User: A tryptophan sits among the helices at this site on a TetR/AcrR family transcriptional regulator from Actinomycetes. How does my minibinder meet that surface?

Target: MVSAARSSATVTAGQPTQGRRIRGLDADQRRLQRRDHLLDAATALFAERGYHNTAIEQICQNAFVGTKAFYELFENKEALYIALLAQVSEQIEARVVAELAVAPDDEADAVTSVISAFAHALVDDPRVARVTFGEAAGISPAVERQRRKNRRWAAAFLQQLWRQYDADSTTTDYRALAIATIGGMFELVADWLQPDGNSSTVEGLVDDLTTFAATVRRGIADADTR

Starting binder: SVEPVTDEEVREIISEANELIRETESEENRIRLRRFKRAFLFFQKFLQSTPEDDVDSRETAERMHRLLYDALRDLIRRLRQ

The two are predicted to dock like this:
Amino acid sequence: MVSAARSSATVTAGQPTQGRRIRGLDADQRRLQRRDHLLDAATALFAERGYHNTAIEQICQNAFVGTKAFYELFENKEALYIALLAQVSEQIEARVVAELAVAPDDEADAVTSVISAFAHALVDDPRVARVTFGEAAGISPAVERQRRKNRRWAAAFLQQLWRQYDADSTTTDYRALAIATIGGMFELVADWLQPDGNSSTVEGLVDDLTTFAATVRRGIADADTR
Amino acid sequence: SVEPVTDEEVREIISEANELIRETESEENRIRLRRFKRAFLFFQKFLQSTPEDDVDSRETAERMHRLLYDALRDLIRRLRQ
Repeated sequence: MVSAARSSATVTAGQPTQGRRIRGLDADQRRLQRRDHLLDAATALFAERGYHNTAIEQICQNAFVGTKAFYELFENKEALYIALLAQVSEQIEARVVAELAVAPDDEADAVTSVISAFAHALVDDPRVARVTFGEAAGISPAVERQRRKNRRWAAAFLQQLWRQYDADSTTTDYRALAIATIGGMFELVADWLQPDGNSSTVEGLVDDLTTFAATVRRGIADADTR
Repeated sequence: SVEPVTDEEVREIISEANELIRETESEENRIRLRRFKRAFLFFQKFLQSTPEDDVDSRETAERMHRLLYDALRDLIRRLRQ
């Protein structure tokens, strides 16, 4: 079962509520639906106009949510953006977890499969990619803290993925390499999004990301044997 | 916000998965079970290696661990039908 934030639009059949389930959602489900609508509208508007050029009223209009309901959910536009970044991280997390559950047994194939799923989750929706990686750094310290949380989780995941294939006697600490690898991957995505670059296809970017991660892993494996 | 998978639940689901891996005649289903079990154990190890004061990493890992517990349990139930 996933977090309540991820499952907000899904209604389990047969759930008891006040009134008829067919007519609508209970109060908690309606609140989550409005939250999702606001996040979807913000994604579209931030990707199109940028964070600073988007007003809360525009987000509310596009989401069909009243301004009062907005402030019941979010203190301000910054809080909404932070929630958006957290939602993107949760979606990426779910994608890589699903891929891990079906990845091949061979290490090289499994790492490639999981990193490819990670890369696709980052870039398949260009609006999400632009909002996440295309916005100028330095919006606020709180936004940068959320970006750091997202990077730290990704690095911890990558570290565990590498450890899964280590020999039992290996004690090497991969934390710094994993942080650097994730940072490099995110920078490749950010660079790919720049208007002055003739970006490769999504497939080309995915290949670059997976080649980079695989190269780092091979270097780790070679060092561990000596 | 999400209930952590208990140690009892871990022991029970792994035991059940191992039993079904031995019993199933389908190599495809055996492979699926082994891979879901691998993914479930991945996050158990992730939790074991995550410091207790790193609340954000622990919450995320607990969420993924529960997701995989539920998915593995559902797979086992479907294959036993």

Advisor: All structures and outcomes here are computed, and none is measured. Binder helix 2 lays F36, A39, F42, F43 and F46 across a largely nonpolar target patch including V97, L100, A101 and F157, while its R35 and R38 engage the target's A103–D105 loop. On helix 3, T60 meets that tryptophan, W153, and M64 and L68 rest against target V97.

User: What does R63N do in the first round?

Advisor: It scores below the start, which stays the best design so far. On helix 3, R63 lies against target E90 and forms a salt bridge with E93. The mutant has no reliable pose, but short, neutral asparagine probably cannot replace that charge pairing.

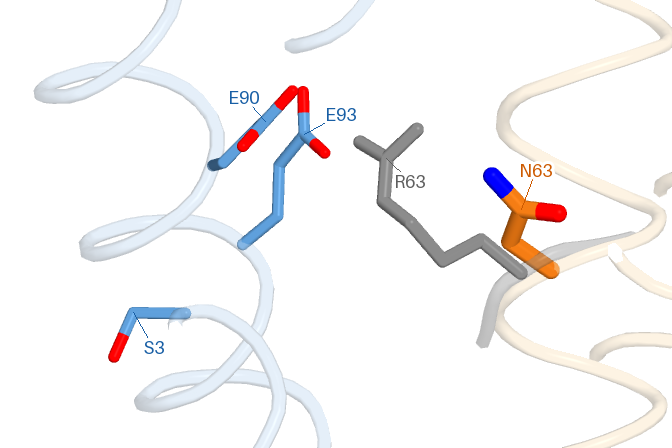
R63N near target E90 and E93, with the old side chain gray, the new one orange and target residues blue. Dashes in these pictures mark polar contacts in a single prediction; the text counts only contacts that most of the models share.

User: And A71L?

Advisor: This mutation is predicted to be helpful and carries forward. A71, on helix 3, has no stable target contact, whereas leucine just reaches target V97. It may extend the nonpolar interface, though so light a touch is only a partial explanation.

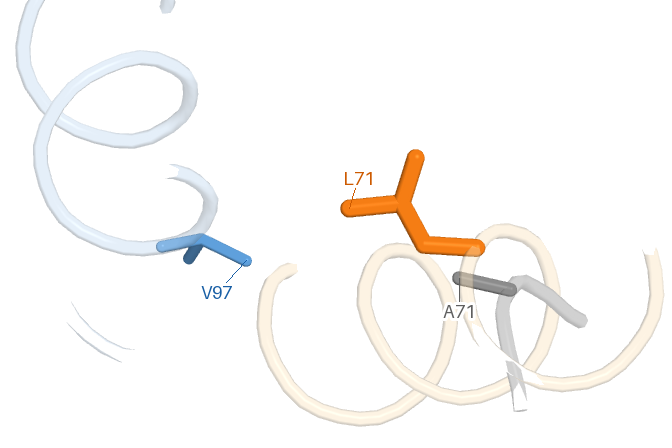
A71L beside target V97.

User: What about F46R?

Advisor: It is predicted to be severely damaging, so F46 stays. This helix 2 ring rests on target A156, F157 and Q160, and with arginine the binder cannot be placed confidently. A charge probably suits this mostly nonpolar spot poorly.

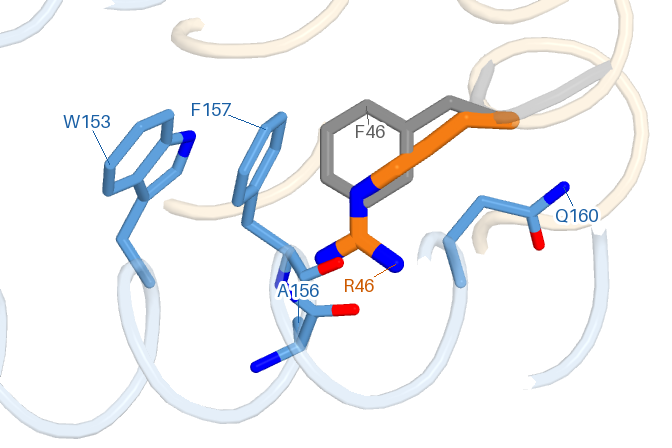
F46R laid onto the earlier pose, with target W153, A156, F157 and Q160.

User: How does M64V fare?

Advisor: It scores far below the best design so far and is dropped. From helix 3, M64 spans target E93, V97 and W153, while valine leaves the pose uncertain. Valine likely lacks methionine's flexible reach, and its branching also suits helices less well.

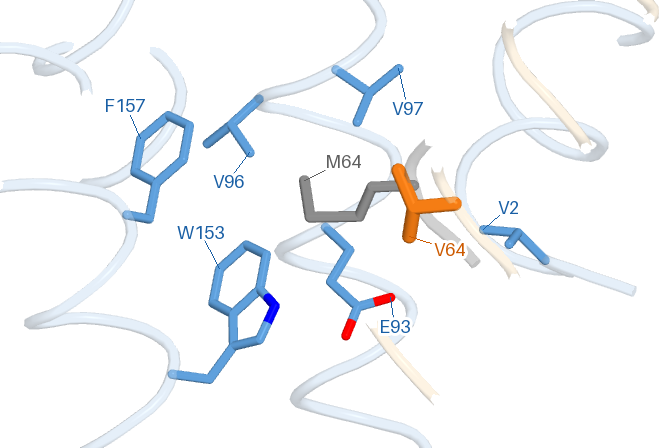
M64V among target E93, V96, V97, W153 and F157.

User: What happens with F42W?

Advisor: The prediction is that it is harmful, so F42 remains. That helix 2 ring nestles among target L100, F157, Q160, L161 and Q164. No dependable pose emerges with tryptophan, which may be too bulky for the space.

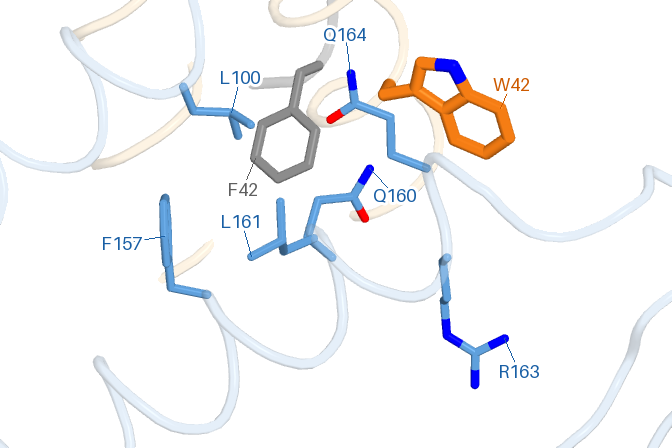
F42W with target L100, F157, Q160, L161 and Q164.

User: And F36W?

Advisor: This round scores below the best design so far and is set aside. F36, on helix 2, leans on target A101 and V102, just before the loop. The mutant's placement is unclear, but a double ring could crowd that helix end.

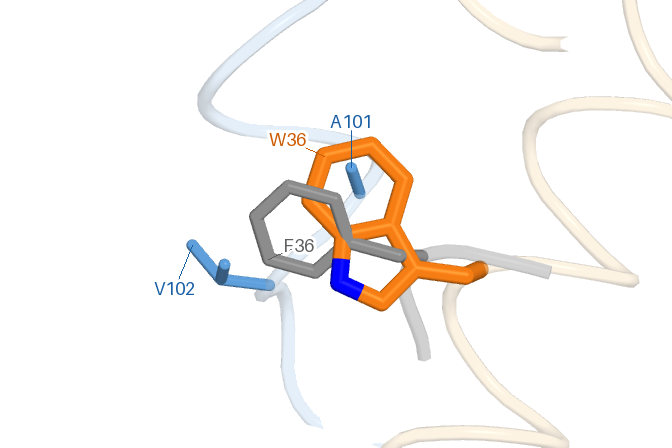
F36W beside target A101 and V102.

User: What does N18D do?

Advisor: It is predicted to be harmless, with no gain, and is not kept. Neither side chain at this helix 1 position steadily contacts the target, which plausibly explains the indifference.

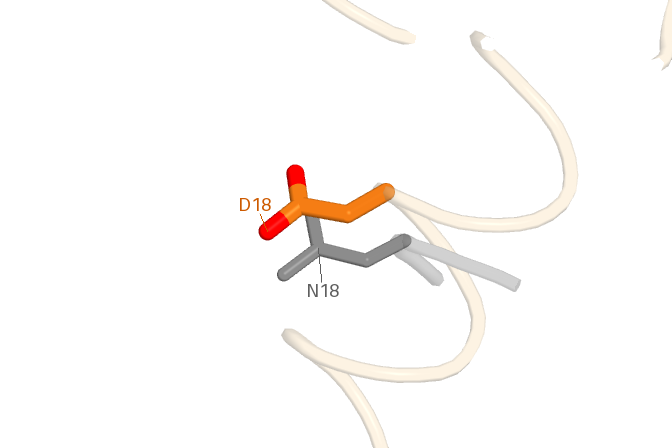
N18D, with no target residue close enough to draw.

User: How about A39F?

Advisor: A39F is predicted to be damaging and is discarded. The helix 2 alanine sits against target L100 and A101, whereas phenylalanine meets L100, F157, Q160 and L161 in a shifted pose. Binder I31, R32 and R35 gain contacts around the loop, but R38 loses its salt bridge to target D105, and F42 loses target L100 and F157. The new ring appears to displace its neighbor.

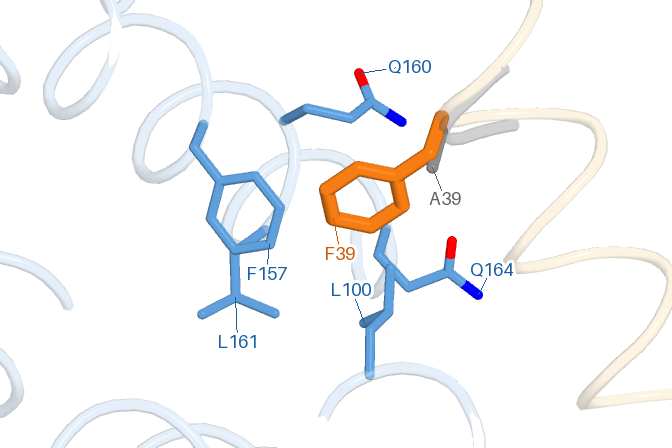
A39F with the old binder laid onto the new pose, near target L100, F157, Q160 and L161.

User: And S49E?

Advisor: It scores about level with the best design so far, so serine stays. On helix 2, S49 grazes target Q160. Glutamate forms a salt bridge with target R163, and binder D54 gains one with target R152. Such pairs may barely repay the cost of shedding water.

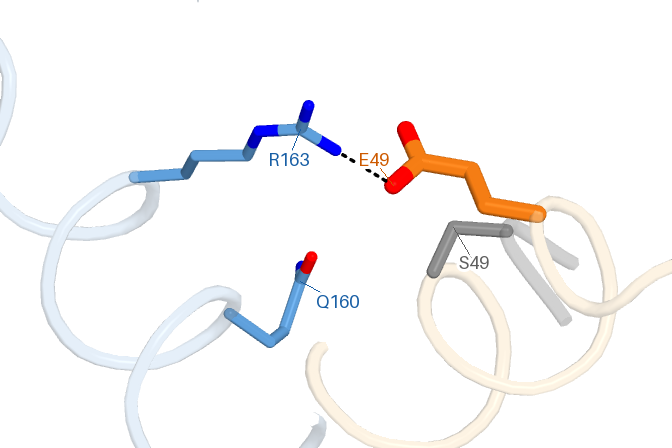
S49E near target Q160 and R163.

User: What comes of F36H?

Advisor: It is predicted to be advantageous and joins A71L. Where phenylalanine touches target A101 and V102, histidine keeps A101 and adds a backbone-to-backbone hydrogen bond to it. Meanwhile, binder F43 loses target L100, and F46 loses target F157. A smaller ring may let the backbones approach, consistent with the result for bulky tryptophan.

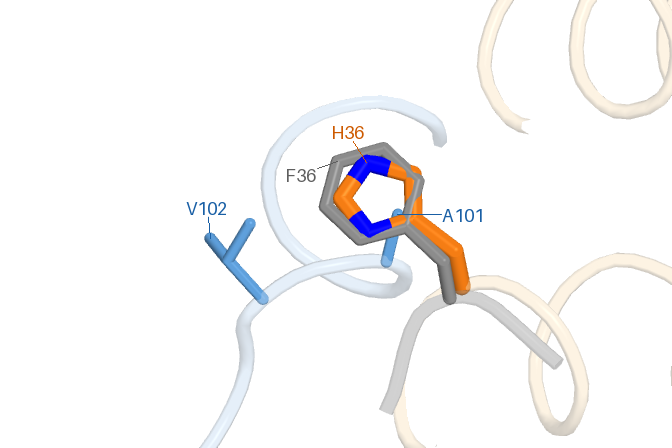
F36H beside target A101 and V102.

User: What about F42Y?

Advisor: Tyrosine is predicted to be harmful and is not adopted. The ring leaves target L100, F157, Q160 and L161, lying against R163 and Q164 and hydrogen bonding to the latter's backbone. Binder F43 trades target V97 for L100, and M64 loses target E93. The hydroxyl seemingly does not fit where phenylalanine sits.

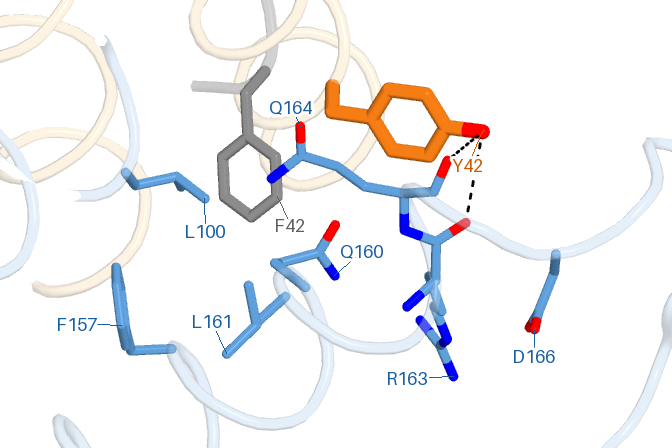
F42Y with target L100, F157, R163 and Q164.

User: How does L68A fare?

Advisor: It scores far above the best design so far and is kept alongside A71L+F36H. On helix 3, leucine presses against target V97, which alanine only brushes. Yet binder F43 regains target L100, F46 regains target F157, and T60 picks up target E93. Trimming this side chain may let the surrounding interface settle closer.

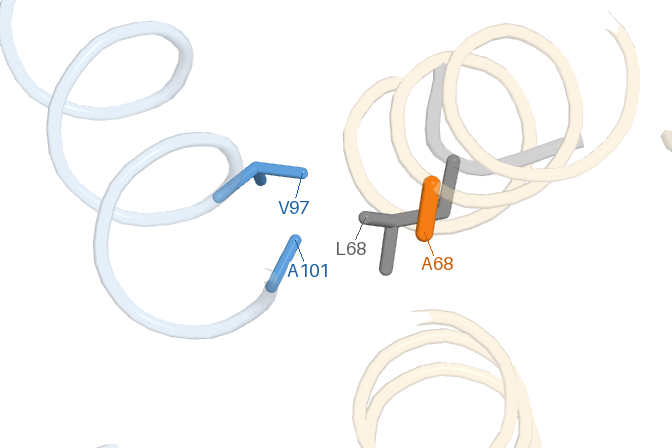
L68A near target V97 and A101.

User: And S49A?

Advisor: It is predicted to be tolerated, without benefit, and is left out. Alanine skims target Q160 just as serine does. Together with S49E, this suggests a permissive edge position.

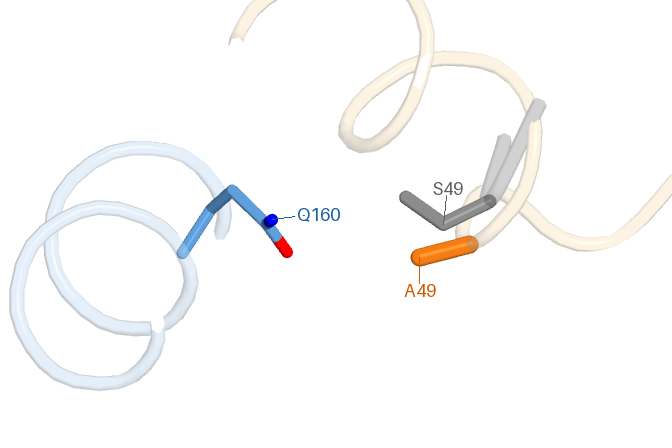
S49A beside target Q160.

User: What does R35E do?

Advisor: It scores about the same, and R35 stays. The helix 2 arginine contacts target A103 and P104, hydrogen bonds to the A103 backbone and pairs with D105. Glutamate only grazes target L100 through P104. The contacts do not explain why losing so much costs so little.

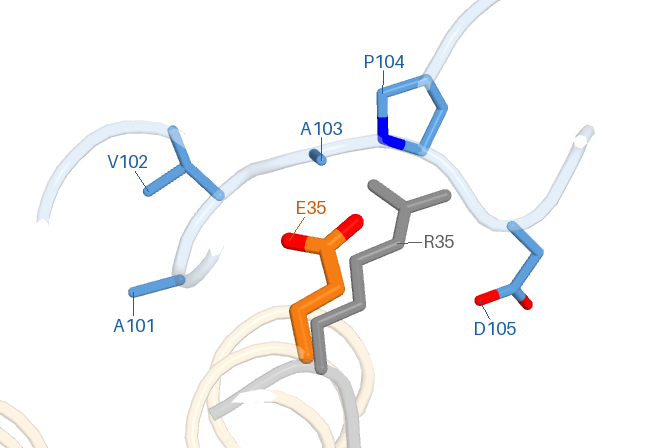
R35E along target A101, V102, A103, P104 and D105.

User: How about F42V?

Advisor: This mutation is predicted to be harmless but no improvement, so it is not kept. Valine retains target L100 and Q164 while giving up F157, Q160 and L161. Binder M64 gains target V96, perhaps compensating.

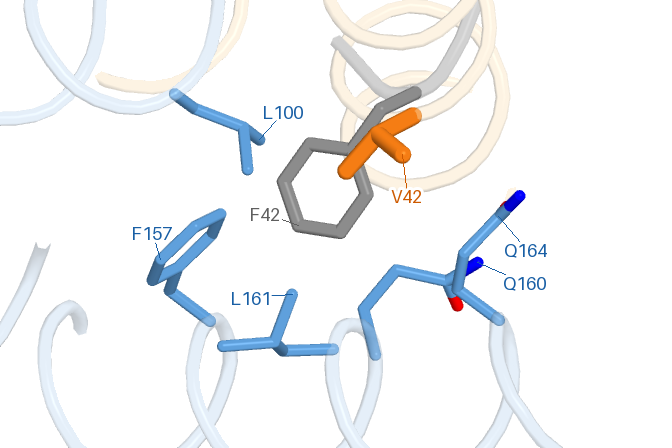
F42V among target L100, F157, Q160, L161 and Q164.

User: And F42S?

Advisor: Serine scores roughly even with the best design so far, which keeps F42. A hydrogen bond to target Q164 replaces the ring's packing, and binder M64 again reaches target V96. The position seems to accept shrinking more readily than growth, although the larger rings are tested only without L68A.

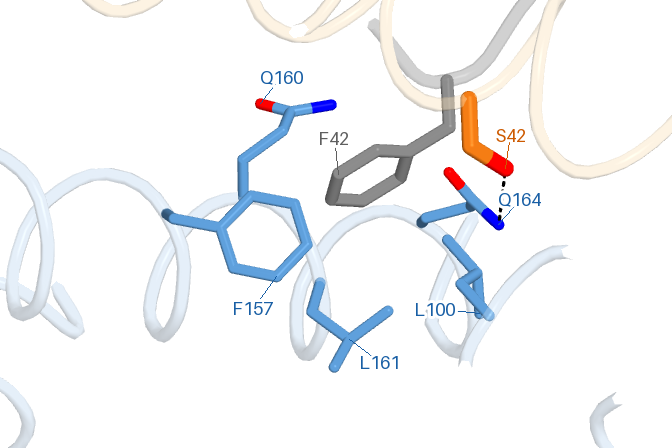
F42S among target L100, F157, Q160, L161 and Q164.

User: What happens with F43L?

Advisor: It is predicted to be tolerated, changing little, and does not carry forward. On helix 2, leucine holds target V97 and L100 but loses F157. Binder M64 picks up that contact, possibly covering the gap, while R63 loses its salt bridge to target E90.

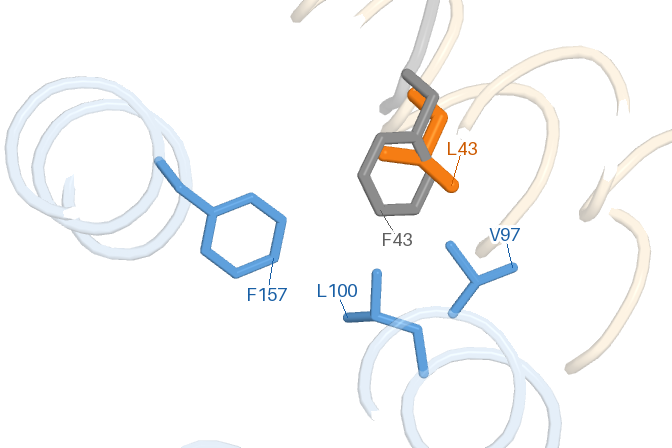
F43L near target V97, L100 and F157.

User: What about K45R?

Advisor: This round scores on a par with the best design so far, so lysine stays. K45, on helix 2, lightly touches target Q160, whereas arginine hydrogen bonds to target Q164. A peripheral bond competing with water probably adds little.

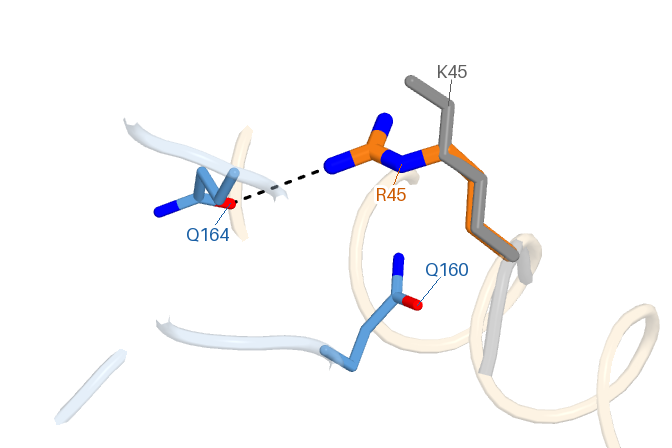
K45R near target Q160 and Q164.

User: Which design is best overall?

Advisor: F36H+L68A+A71L, which scores far above the start and has a confidently predicted interface.

Its sequence: SVEPVTDEEVREIISEANELIRETESEENRIRLRRHKRAFLFFQKFLQSTPEDDVDSRETAERMHRLAYDLLRDLIRRLRQ

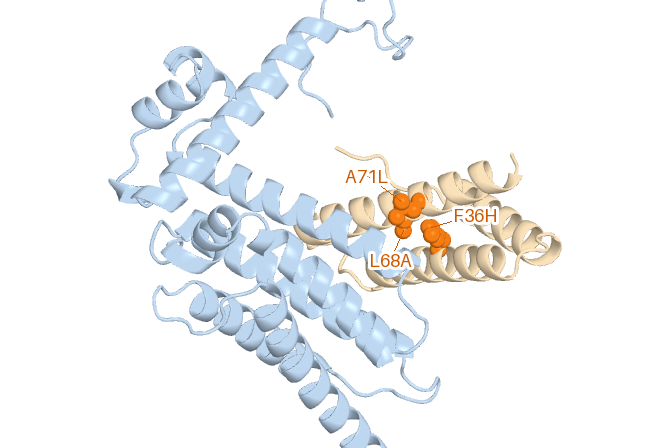
The whole final complex, with the target pale blue, the binder pale orange and the side chains changed by F36H+L68A+A71L as orange spheres.

User: What does this target want from a binder?

Advisor: The predictions favor a close-fitting nonpolar face over target V97, L100, A101, W153 and F157. The binder's aromatic F46 and long, flexible M64 appear central, though each is compared with only one alternative. They also favor a positive R63 facing target E90 and E93, compact histidine at binder position 36, alanine at 39 and 68, and leucine at 71. Binder R38 pairs with target D105, and D56 with target K149, but neither is tested by mutation.

On the binder, position 43 accepts leucine, 42 accepts smaller residues, and 18, 35, 45 and 49 tolerate the changes tried, with extra peripheral polar contacts bringing no expected gain. The predictions argue against arginine at 46, valine at 64, asparagine at 63 and added bulk at 36, 39 or 42.